The target is an archaeal protein, the transcription regulator PadR N-terminal domain-containing protein.

Target sequence: MAYERLVEKITRENLWLYVMRLLMDRPMYAYEIRERISEEFGFEPATITVYVVLYAMEREGLLSSFKEESAGKKVARRYYRPTEKGIETFRRGVDLLKETARRLSPPG

Starting nanobody, numbered sequentially along its chain: EVQLVESGGGLVQTGGSLRLSCTASGSISIFIIMGWYRQVPGTQYELVAGITDEGETLYEDSVKGRFTISRDNAKNTLYLQMNSLKPEDTGMYYCAGYRGAGFDASWGQGTQVTVSS

The two are predicted to dock like this:
């Protein structure tokens, strides 16, 4: 259905936008990112999908990562943070969405 | 424009095994990630296994320990070995390759897997 397909296209299929928005606040690790997307944006990506998207974003140069031991955890976690390219790309994406919505709006 | 073609699906009894293949018309080394999705008609696509161009593998919890993803860049082929199959594994399986974080995926047309009780 057209509306539901649009929702998939702007959420799950463009997850990088939501990941970037969260990481602009502070560095996070993959599980934390997945939980925050559910809480802040109201959709639940599969955990494997979040890992895949994070890998791809780092390879594209939108994120960088580092390892740091989580509080109360023995195992170090991989944290992600935006790059300058990532922030610029995100802003271009948001601007595209804003302009698209403006142009589709009816007069009045 | 790399085209992906899946094969190896079929009907199998619970507990059985299948090996899916995904052959590309060109080099799969252009994909930073390749993966296998499955879908029961009328439901969302579910990523069940992924493999990076550095060889790291990722699995959905429901298939971990039963499915093995691998890629052979020399043969331009992605594989999914599926063991200990369950009726819940029934679905259309799609091969996909990604060149970056933005959705720039090549998809196959799918191969049906049916697991009978």
């Amino acid at each position: 259905m057209a509306y539901e397909r649009l929702v998939e296209k702007i959420t799950r299929e463009n997850l990088w936008l939501y990941v970037m928005r969260l990481l602009m606040d502070r560095p996070m690790y993959a599980y934390e990112i997945r939980e925050r997307i559910s809480e802040e944006f109201g959709f639940e990506p599969a955990t494997i999908t979040v890992y895949v998207v994070l890998y791809a974003m780092e390879r594209e140069g939108l994120l960088s990562s580092f390892k740091e031991e989580s509080a109360g955890k023995k195992v170090a976690r991989r944290y992600y943070r935006p790059t300058e390219k990532g922030i610029e790309t995100f802003r271009r994406g948001v601007d595209l969405l804003k302009e698209t919505a403006r142009r589709l709006s009816p007069p009045g | 424009e790399v085209q992906l073609v899946e094969s190896g699906g079929g009907l199998v009894q619970t507990g059985g095994s299948l090996r899916l293949s995904c052959t590309a018309s060109g080099s799969i080394s252009i994909f930073i990630i390749m993966g296998w999705y499955r879908q029961v008609p009328g439901t969302q696509y579910e990523l069940v296994a992924g493999i990076t161009d550095e060889g790291e593998t990722l699995y959905e919890d429901s298939v971990k320990g039963r499915f093995t993803i691998s890629r052979d860049n020399a043969k331009n082929t992605l594989y999914l070995q599926m063991n200990s199959l369950k009726p819940e594994d029934t679905g259309m399986y799609y091969c996909a390759g990604y060149r970056g974080a933005g959705f720039d995926a090549s998809w196959g047309q799918g191969t049906q897997v049916t697991v009978s009780s």

All structures and binding outcomes described here are computed rather than measured.

Carrying D53E+E54Y+A101I, the first candidate forms a complex predicted to be less stable than that of the starting design. In the binder's CDR2, Glu53 preserves the aspartate's hydrogen bond to target Tyr55 and salt bridge with target Arg59, while position 54 stays peripheral. In CDR3, Ile101 reaches target Trp16 but gives up the backbone hydrogen bond that Ala101 makes to target Glu60, a loss that may outweigh the added packing.

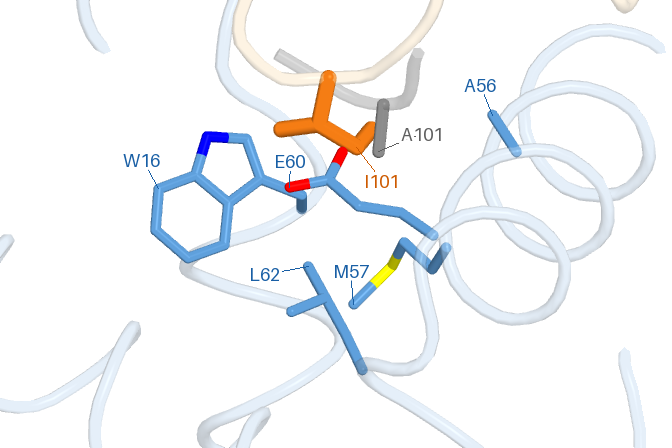
A101I is shown with the old side chain gray, the new one orange, and target residues including Trp16, Met57 and Glu60 blue. Throughout, dashed lines are the polar contacts of just the one model drawn; a bond that most other predictions lack is treated as absent in the text.

For D53P+L58F+F103I, predicted binding is far lower than for the starting design, and the binder cannot be placed reliably. Proline cannot reproduce the polar bonds of binder Asp53, which is one plausible cause. However, the candidate also alters Leu58, which rests on target Ile48 and Tyr51, and Phe103, which grazes target Glu13.

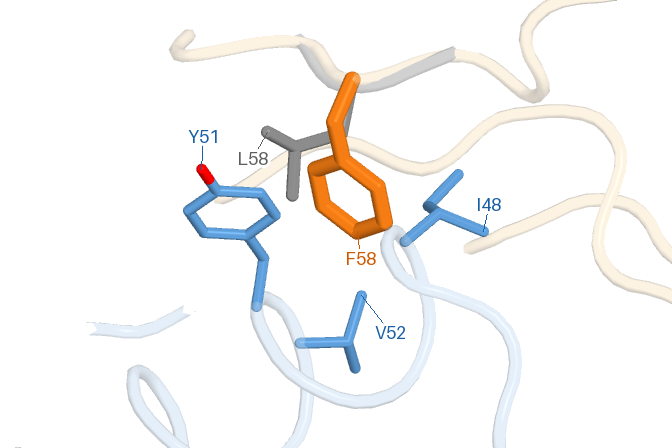
L58F is overlaid on the earlier pose beside target Ile48, Tyr51 and Val52.

Following I33F+D53V+A101F, the nanobody is expected to bind much more weakly, with no dependable binding mode. Valine removes the charge that pairs with target Arg59. The phenylalanines may also crowd the helical surface, where binder Ile33 already meets target Val52 and Tyr55, and binder Ala101 meets target Ala56 and Met57.

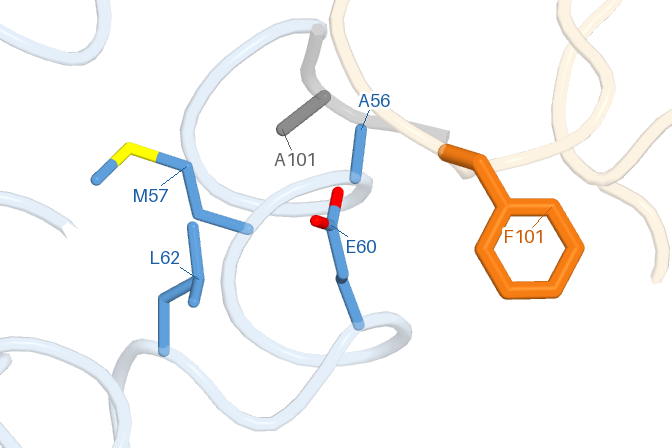
A101F is overlaid on the earlier pose near target Ala56, Met57 and Glu60.

Here T52D+Y59R+G102D sharply lowers predicted binding and leaves the arrangement of the complex uncertain. Charges replace binder Thr52, which lies against target Tyr55, and the lightly engaged Tyr59 and Gly102. Burying charge beside target Tyr55 or Ile48 could be costly, as could bringing an aspartate toward target Glu60.

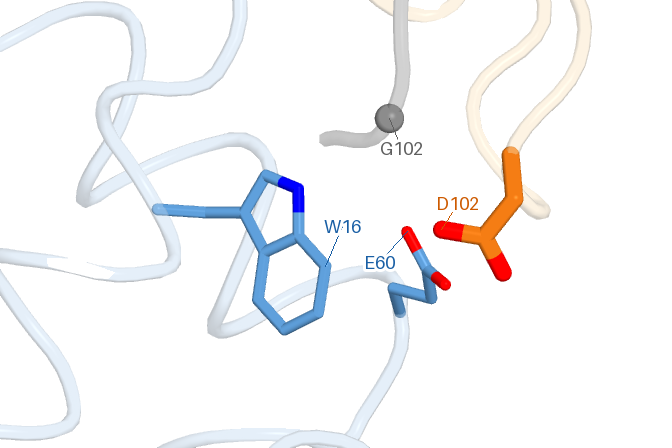
G102D is superimposed on the earlier pose with target Trp16 and Glu60.

With I33V+E54P, the modelled complex appears more stable than the starting one, and this candidate becomes the best design so far. Val33, in CDR1, retains the contacts with target Val52 and Tyr55 despite being a carbon smaller, while Pro54, like the glutamate, only brushes Tyr55. Elsewhere, binder Gln44 now meets target Arg12, binder Tyr45 hydrogen-bonds to target Glu13, and binder Tyr98 reaches target Val52. A smaller side chain or a stiffer loop may let the binder settle more closely, but the two effects cannot be separated.

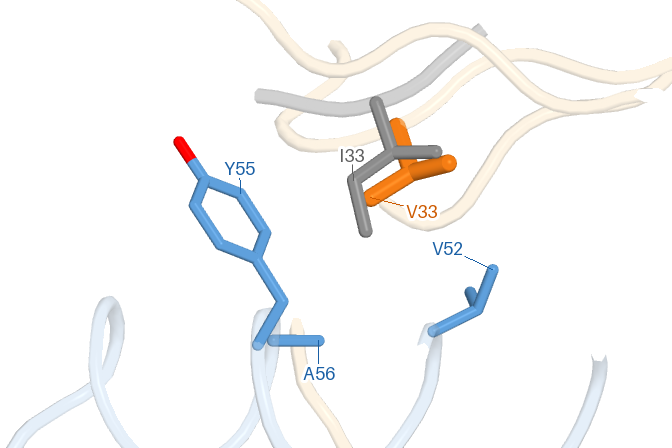
I33V is shown against target Val52, Tyr55 and Ala56.

For I32T+V33I+T52N, made on this new background, computed binding is lower, and the binder sits in a different orientation. Its residue 32 loses hold of target Ala56 and Arg59, Ile33 shifts onto them from target Val52, and Asn52 lacks the threonine's packing against target Tyr55. The more polar side chains may anchor this face of the helix less well.

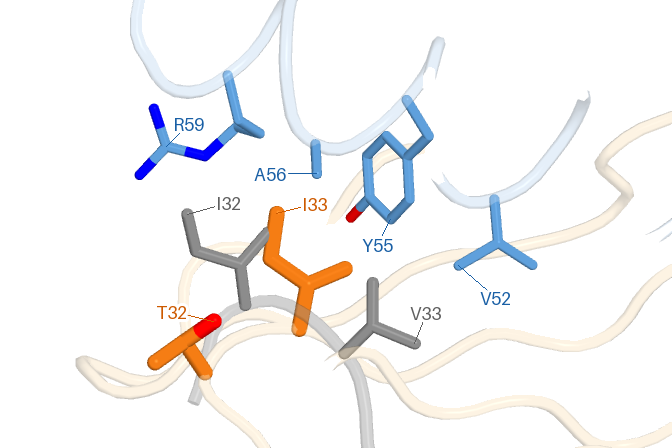
V33I and I32T appear with target Val52, Tyr55, Ala56 and Arg59.

Following I32W+F103H, the binder is predicted to hold the target far more weakly than the best design so far, and its placement is unreliable. Binder Phe103 has no lasting target contact to lose, so the likelier difficulty is fitting tryptophan where Ile32 meets target Ala56 and Arg59, although histidine could disturb CDR3.

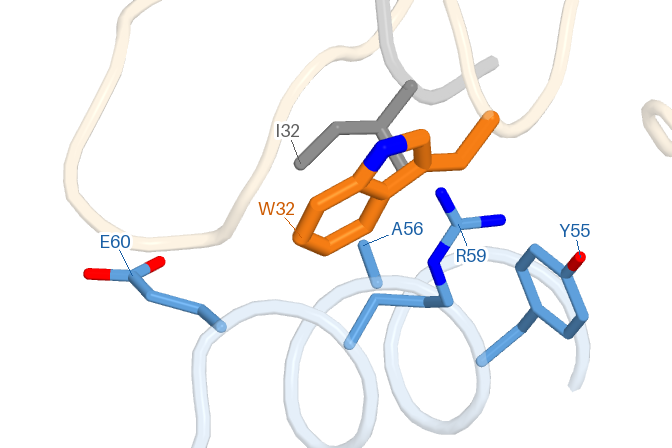
I32W is drawn beside target Tyr55, Ala56, Arg59 and Glu60.

Here P54S+A101G greatly lowers expected binding, and no convincing complex emerges. In the best design so far, binder Ala101 nestles against target Trp16 and Met57 while its backbone bonds to target Glu60. Glycine removes the packing methyl group, and both replacements add backbone freedom, which may make the loops harder to order.

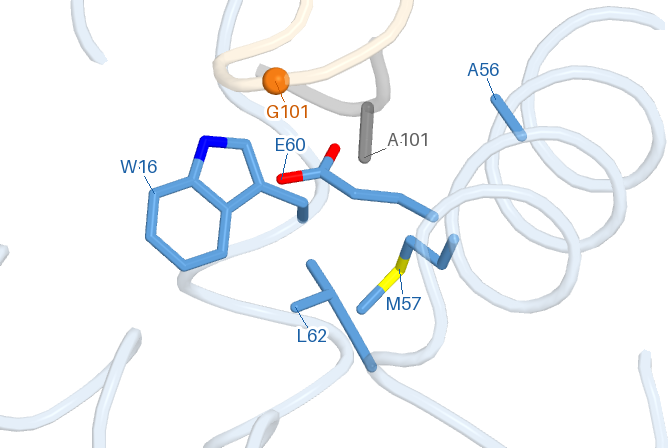
A101G is overlaid on the earlier pose among target Trp16, Met57 and Glu60.

Carrying V33L+L58F, the modelled complex appears less stable than that of the best design so far. Binder Leu33 keeps target Val52 but loses Tyr55, whereas binder Phe58 adds target Tyr51 to its contact with Ile48. The contacts recently gained by binder Gln44, Tyr45 and Tyr98 disappear, suggesting that the larger side chains hold the rest of the binder away.

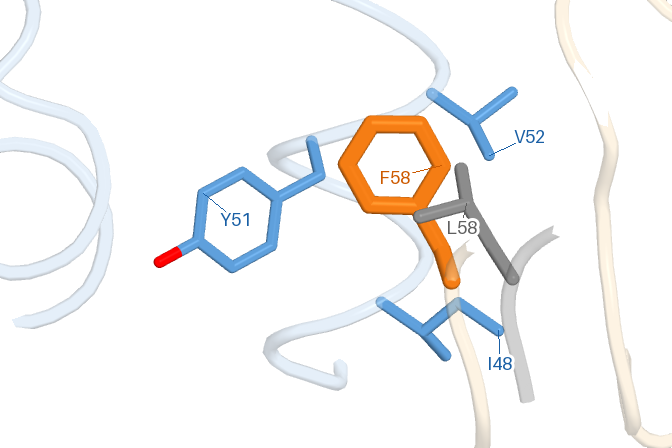
L58F is shown with target Ile48, Tyr51 and Val52.

For G50E+G102V, predicted binding is much lower, with no trustworthy bound structure. Both binder glycines lie just within reach of the target, Gly50 near its Ile48 and Gly102 near its Glu13, Asn14 and Trp16. Such faint contact need not imply spare room, and these positions may depend on the small size or backbone freedom of glycine.

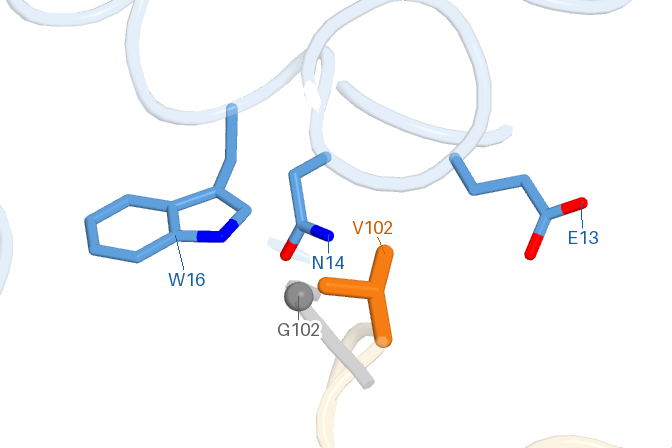
G102V is superimposed on the earlier pose near target Glu13, Asn14 and Trp16.

Following I32L+G102F, the nanobody is expected to bind far more weakly. Its Leu32 retains target Arg59 but not Ala56, hinting that branching matters even at equal size. Binder Phe102 does settle against target Trp16, yet framework residues Gln44, Tyr45 and Leu47 lose target Arg12, Glu13 and Val52, respectively. A local aromatic contact thus accompanies wider losses.

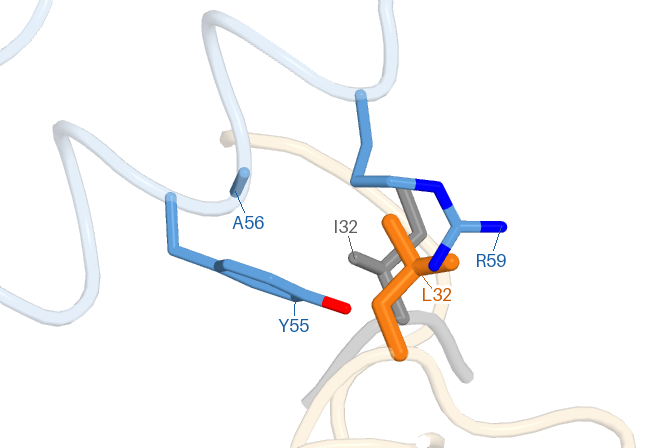
I32L appears alongside target Tyr55, Ala56 and Arg59.

Here I32Y+V33L steeply lowers computed binding, and the binder's position is unresolved. Both replacements enlarge adjacent CDR1 side chains that together cover target Val52, Tyr55, Ala56 and Arg59. This stretch of helix probably offers too little depth for the extra volume.

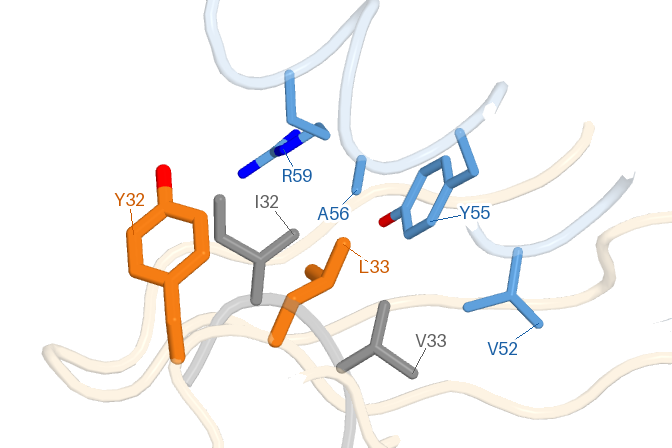
V33L and I32Y are drawn with target Val52, Tyr55, Ala56 and Arg59.

With V33F+T52L+G100M, the complex is predicted to be far less stable, and its geometry is doubtful. Binder Val33 and Thr52 both lean on target Tyr55, so enlarging them together may crowd its ring. Methionine adds further bulk where binder Gly100 skims target Ala56 and Glu60.

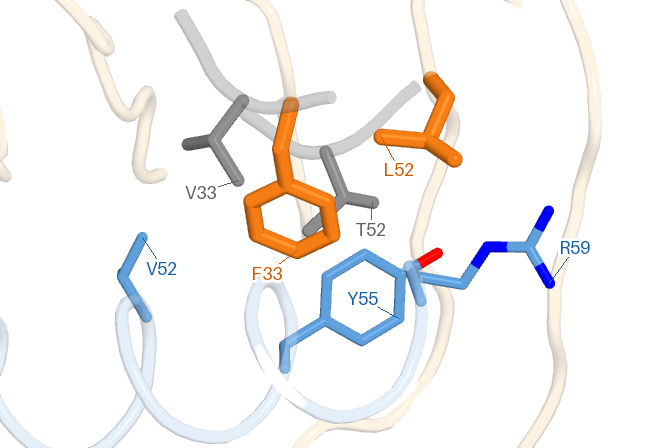
V33F and T52L are shown near target Val52, Tyr55 and Arg59.

For L58Y+A101T+G102T, modelled binding is lower. Binder Tyr58 gains target Tyr51, as phenylalanine does. Binder Thr101 keeps the backbone bond to target Glu60 but packs against that residue instead of Trp16 and Met57, perhaps because its hydroxyl suits that nonpolar patch poorly. Binder Thr102 finds no stable partner, and the contacts of Tyr45 with target Glu13 and of Tyr98 with target Val52 are lost.

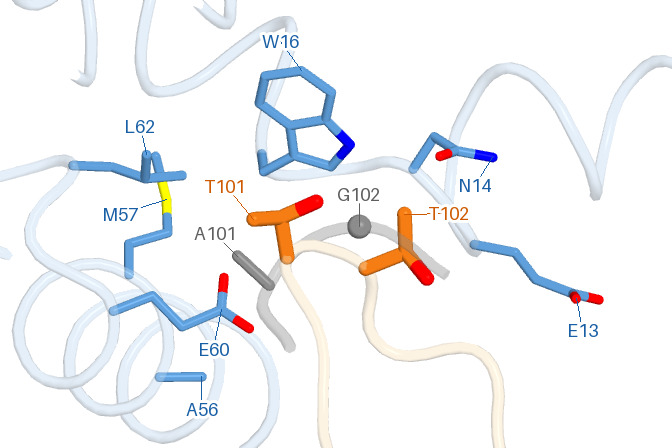
A101T and G102T appear among target Trp16, Ala56, Met57 and Glu60.

Following I32T+V33I+P54E, the binder is predicted to bind much more weakly than the best design so far. Its Thr32 trades target Ala56 and Arg59 for Tyr55, its Ile33 keeps only target Val52, and its Glu54 remains marginal. Binder Leu58 gains target Tyr51, but Tyr45 loses its bond to target Glu13. The candidate amounts to the starting sequence with I32T alone, so the displaced CDR1 contacts suggest that threonine is a poor substitute for a hydrocarbon side chain here.

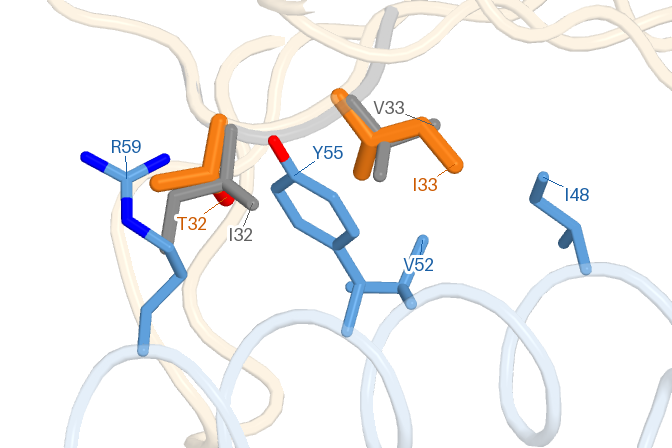
I32T and V33I are shown near target Val52, Tyr55 and Arg59, with the old binder overlaid on the new pose.

Here G102D+F103V greatly lowers predicted binding. Binder Asp102 places a negative charge close to target Glu60, supporting the repulsion suspected earlier, although neutral replacements of Gly102 also occur only in weaker candidates. Binder Val103, like the phenylalanine, makes no persistent contact, and Gln44 parts from target Arg12.

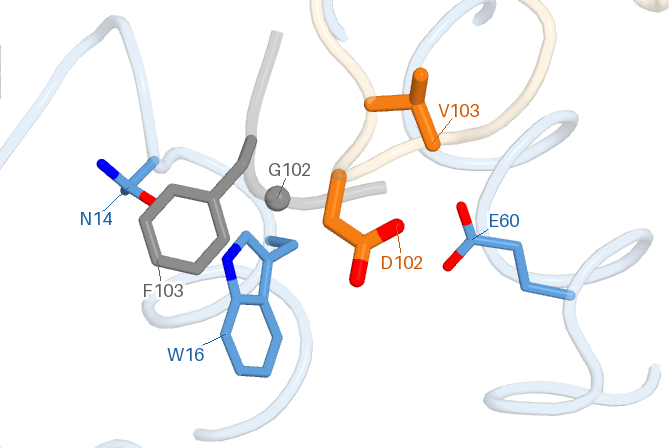
G102D and F103V are drawn with target Asn14, Trp16 and Glu60.

Carrying I32V+P54E+A105L, the modelled complex appears more stable than that of the best design so far, and these replacements are kept. Binder Val32 preserves the packing against target Ala56 and Arg59, Glu54 only brushes target Tyr55, and position 105 has no sustained contact before or after. Binder Leu58 gains target Tyr51, while Tyr45 loses its bond to target Glu13 and Ala101 leaves target Trp16. Valine plausibly fits because it shares isoleucine's nonpolar, beta-branched shape, but the contacts do not clearly explain the gain.

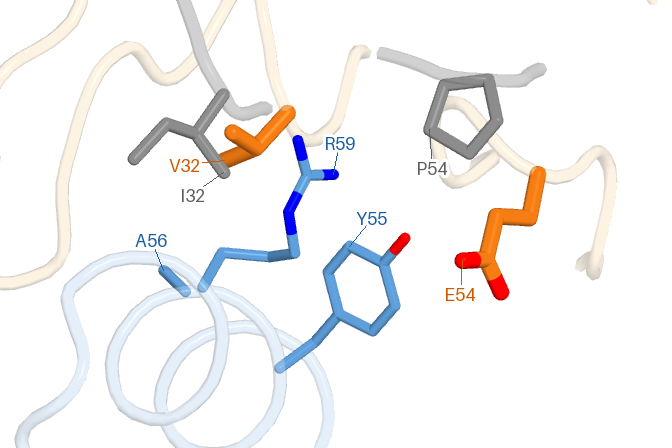
I32V and P54E are shown beside target Tyr55, Ala56 and Arg59.

This candidate is the best overall. It differs from the start by I32V+I33V+A105L and is predicted to bind far more strongly, with moderate confidence in the modelled interface.

Final sequence: EVQLVESGGGLVQTGGSLRLSCTASGSISIFVVMGWYRQVPGTQYELVAGITDEGETLYEDSVKGRFTISRDNAKNTLYLQMNSLKPEDTGMYYCAGYRGAGFDLSWGQGTQVTVSS

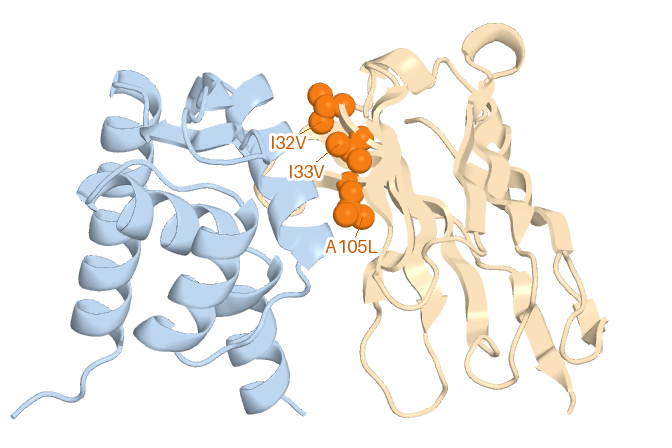
The whole complex is shown with the target pale blue, the binder pale orange, and side chains that differ from the start as orange spheres.

The predictions favor a binder that lays compact side chains along the target's helical surface from Ile48 to Glu60. In CDR1, small, nonpolar, beta-branched residues suit best, with Val32 on target Ala56 and Arg59 and Val33 on target Val52 and Tyr55. In CDR2, the favored set is Thr52 against target Tyr55, Asp53 bonding to target Tyr55 and Arg59, and aliphatic Leu58 over target Ile48 and Tyr51, while peripheral position 54 accepts glutamate or proline. In CDR3, Ala101 combines close packing on target Ala56 and Met57 with a backbone bond to target Glu60, and is best left flanked by glycines. The binder's Leu47, Tyr98 and its own Glu60 extend the coverage of target Ile48 and Val52, while its Tyr45 and Phe103 reach target Arg12 and Glu13, respectively.

The predictions disfavor bulk at binder positions 32, 33 and 101, polarity at 32, aromatic rings at 58, loss of the aspartate at 53, and negative charge near target Glu60. Because the replacements are tested in combination, these preferences remain inferences, but they suggest that a new local contact is seldom worth disturbing the fit of the wider interface.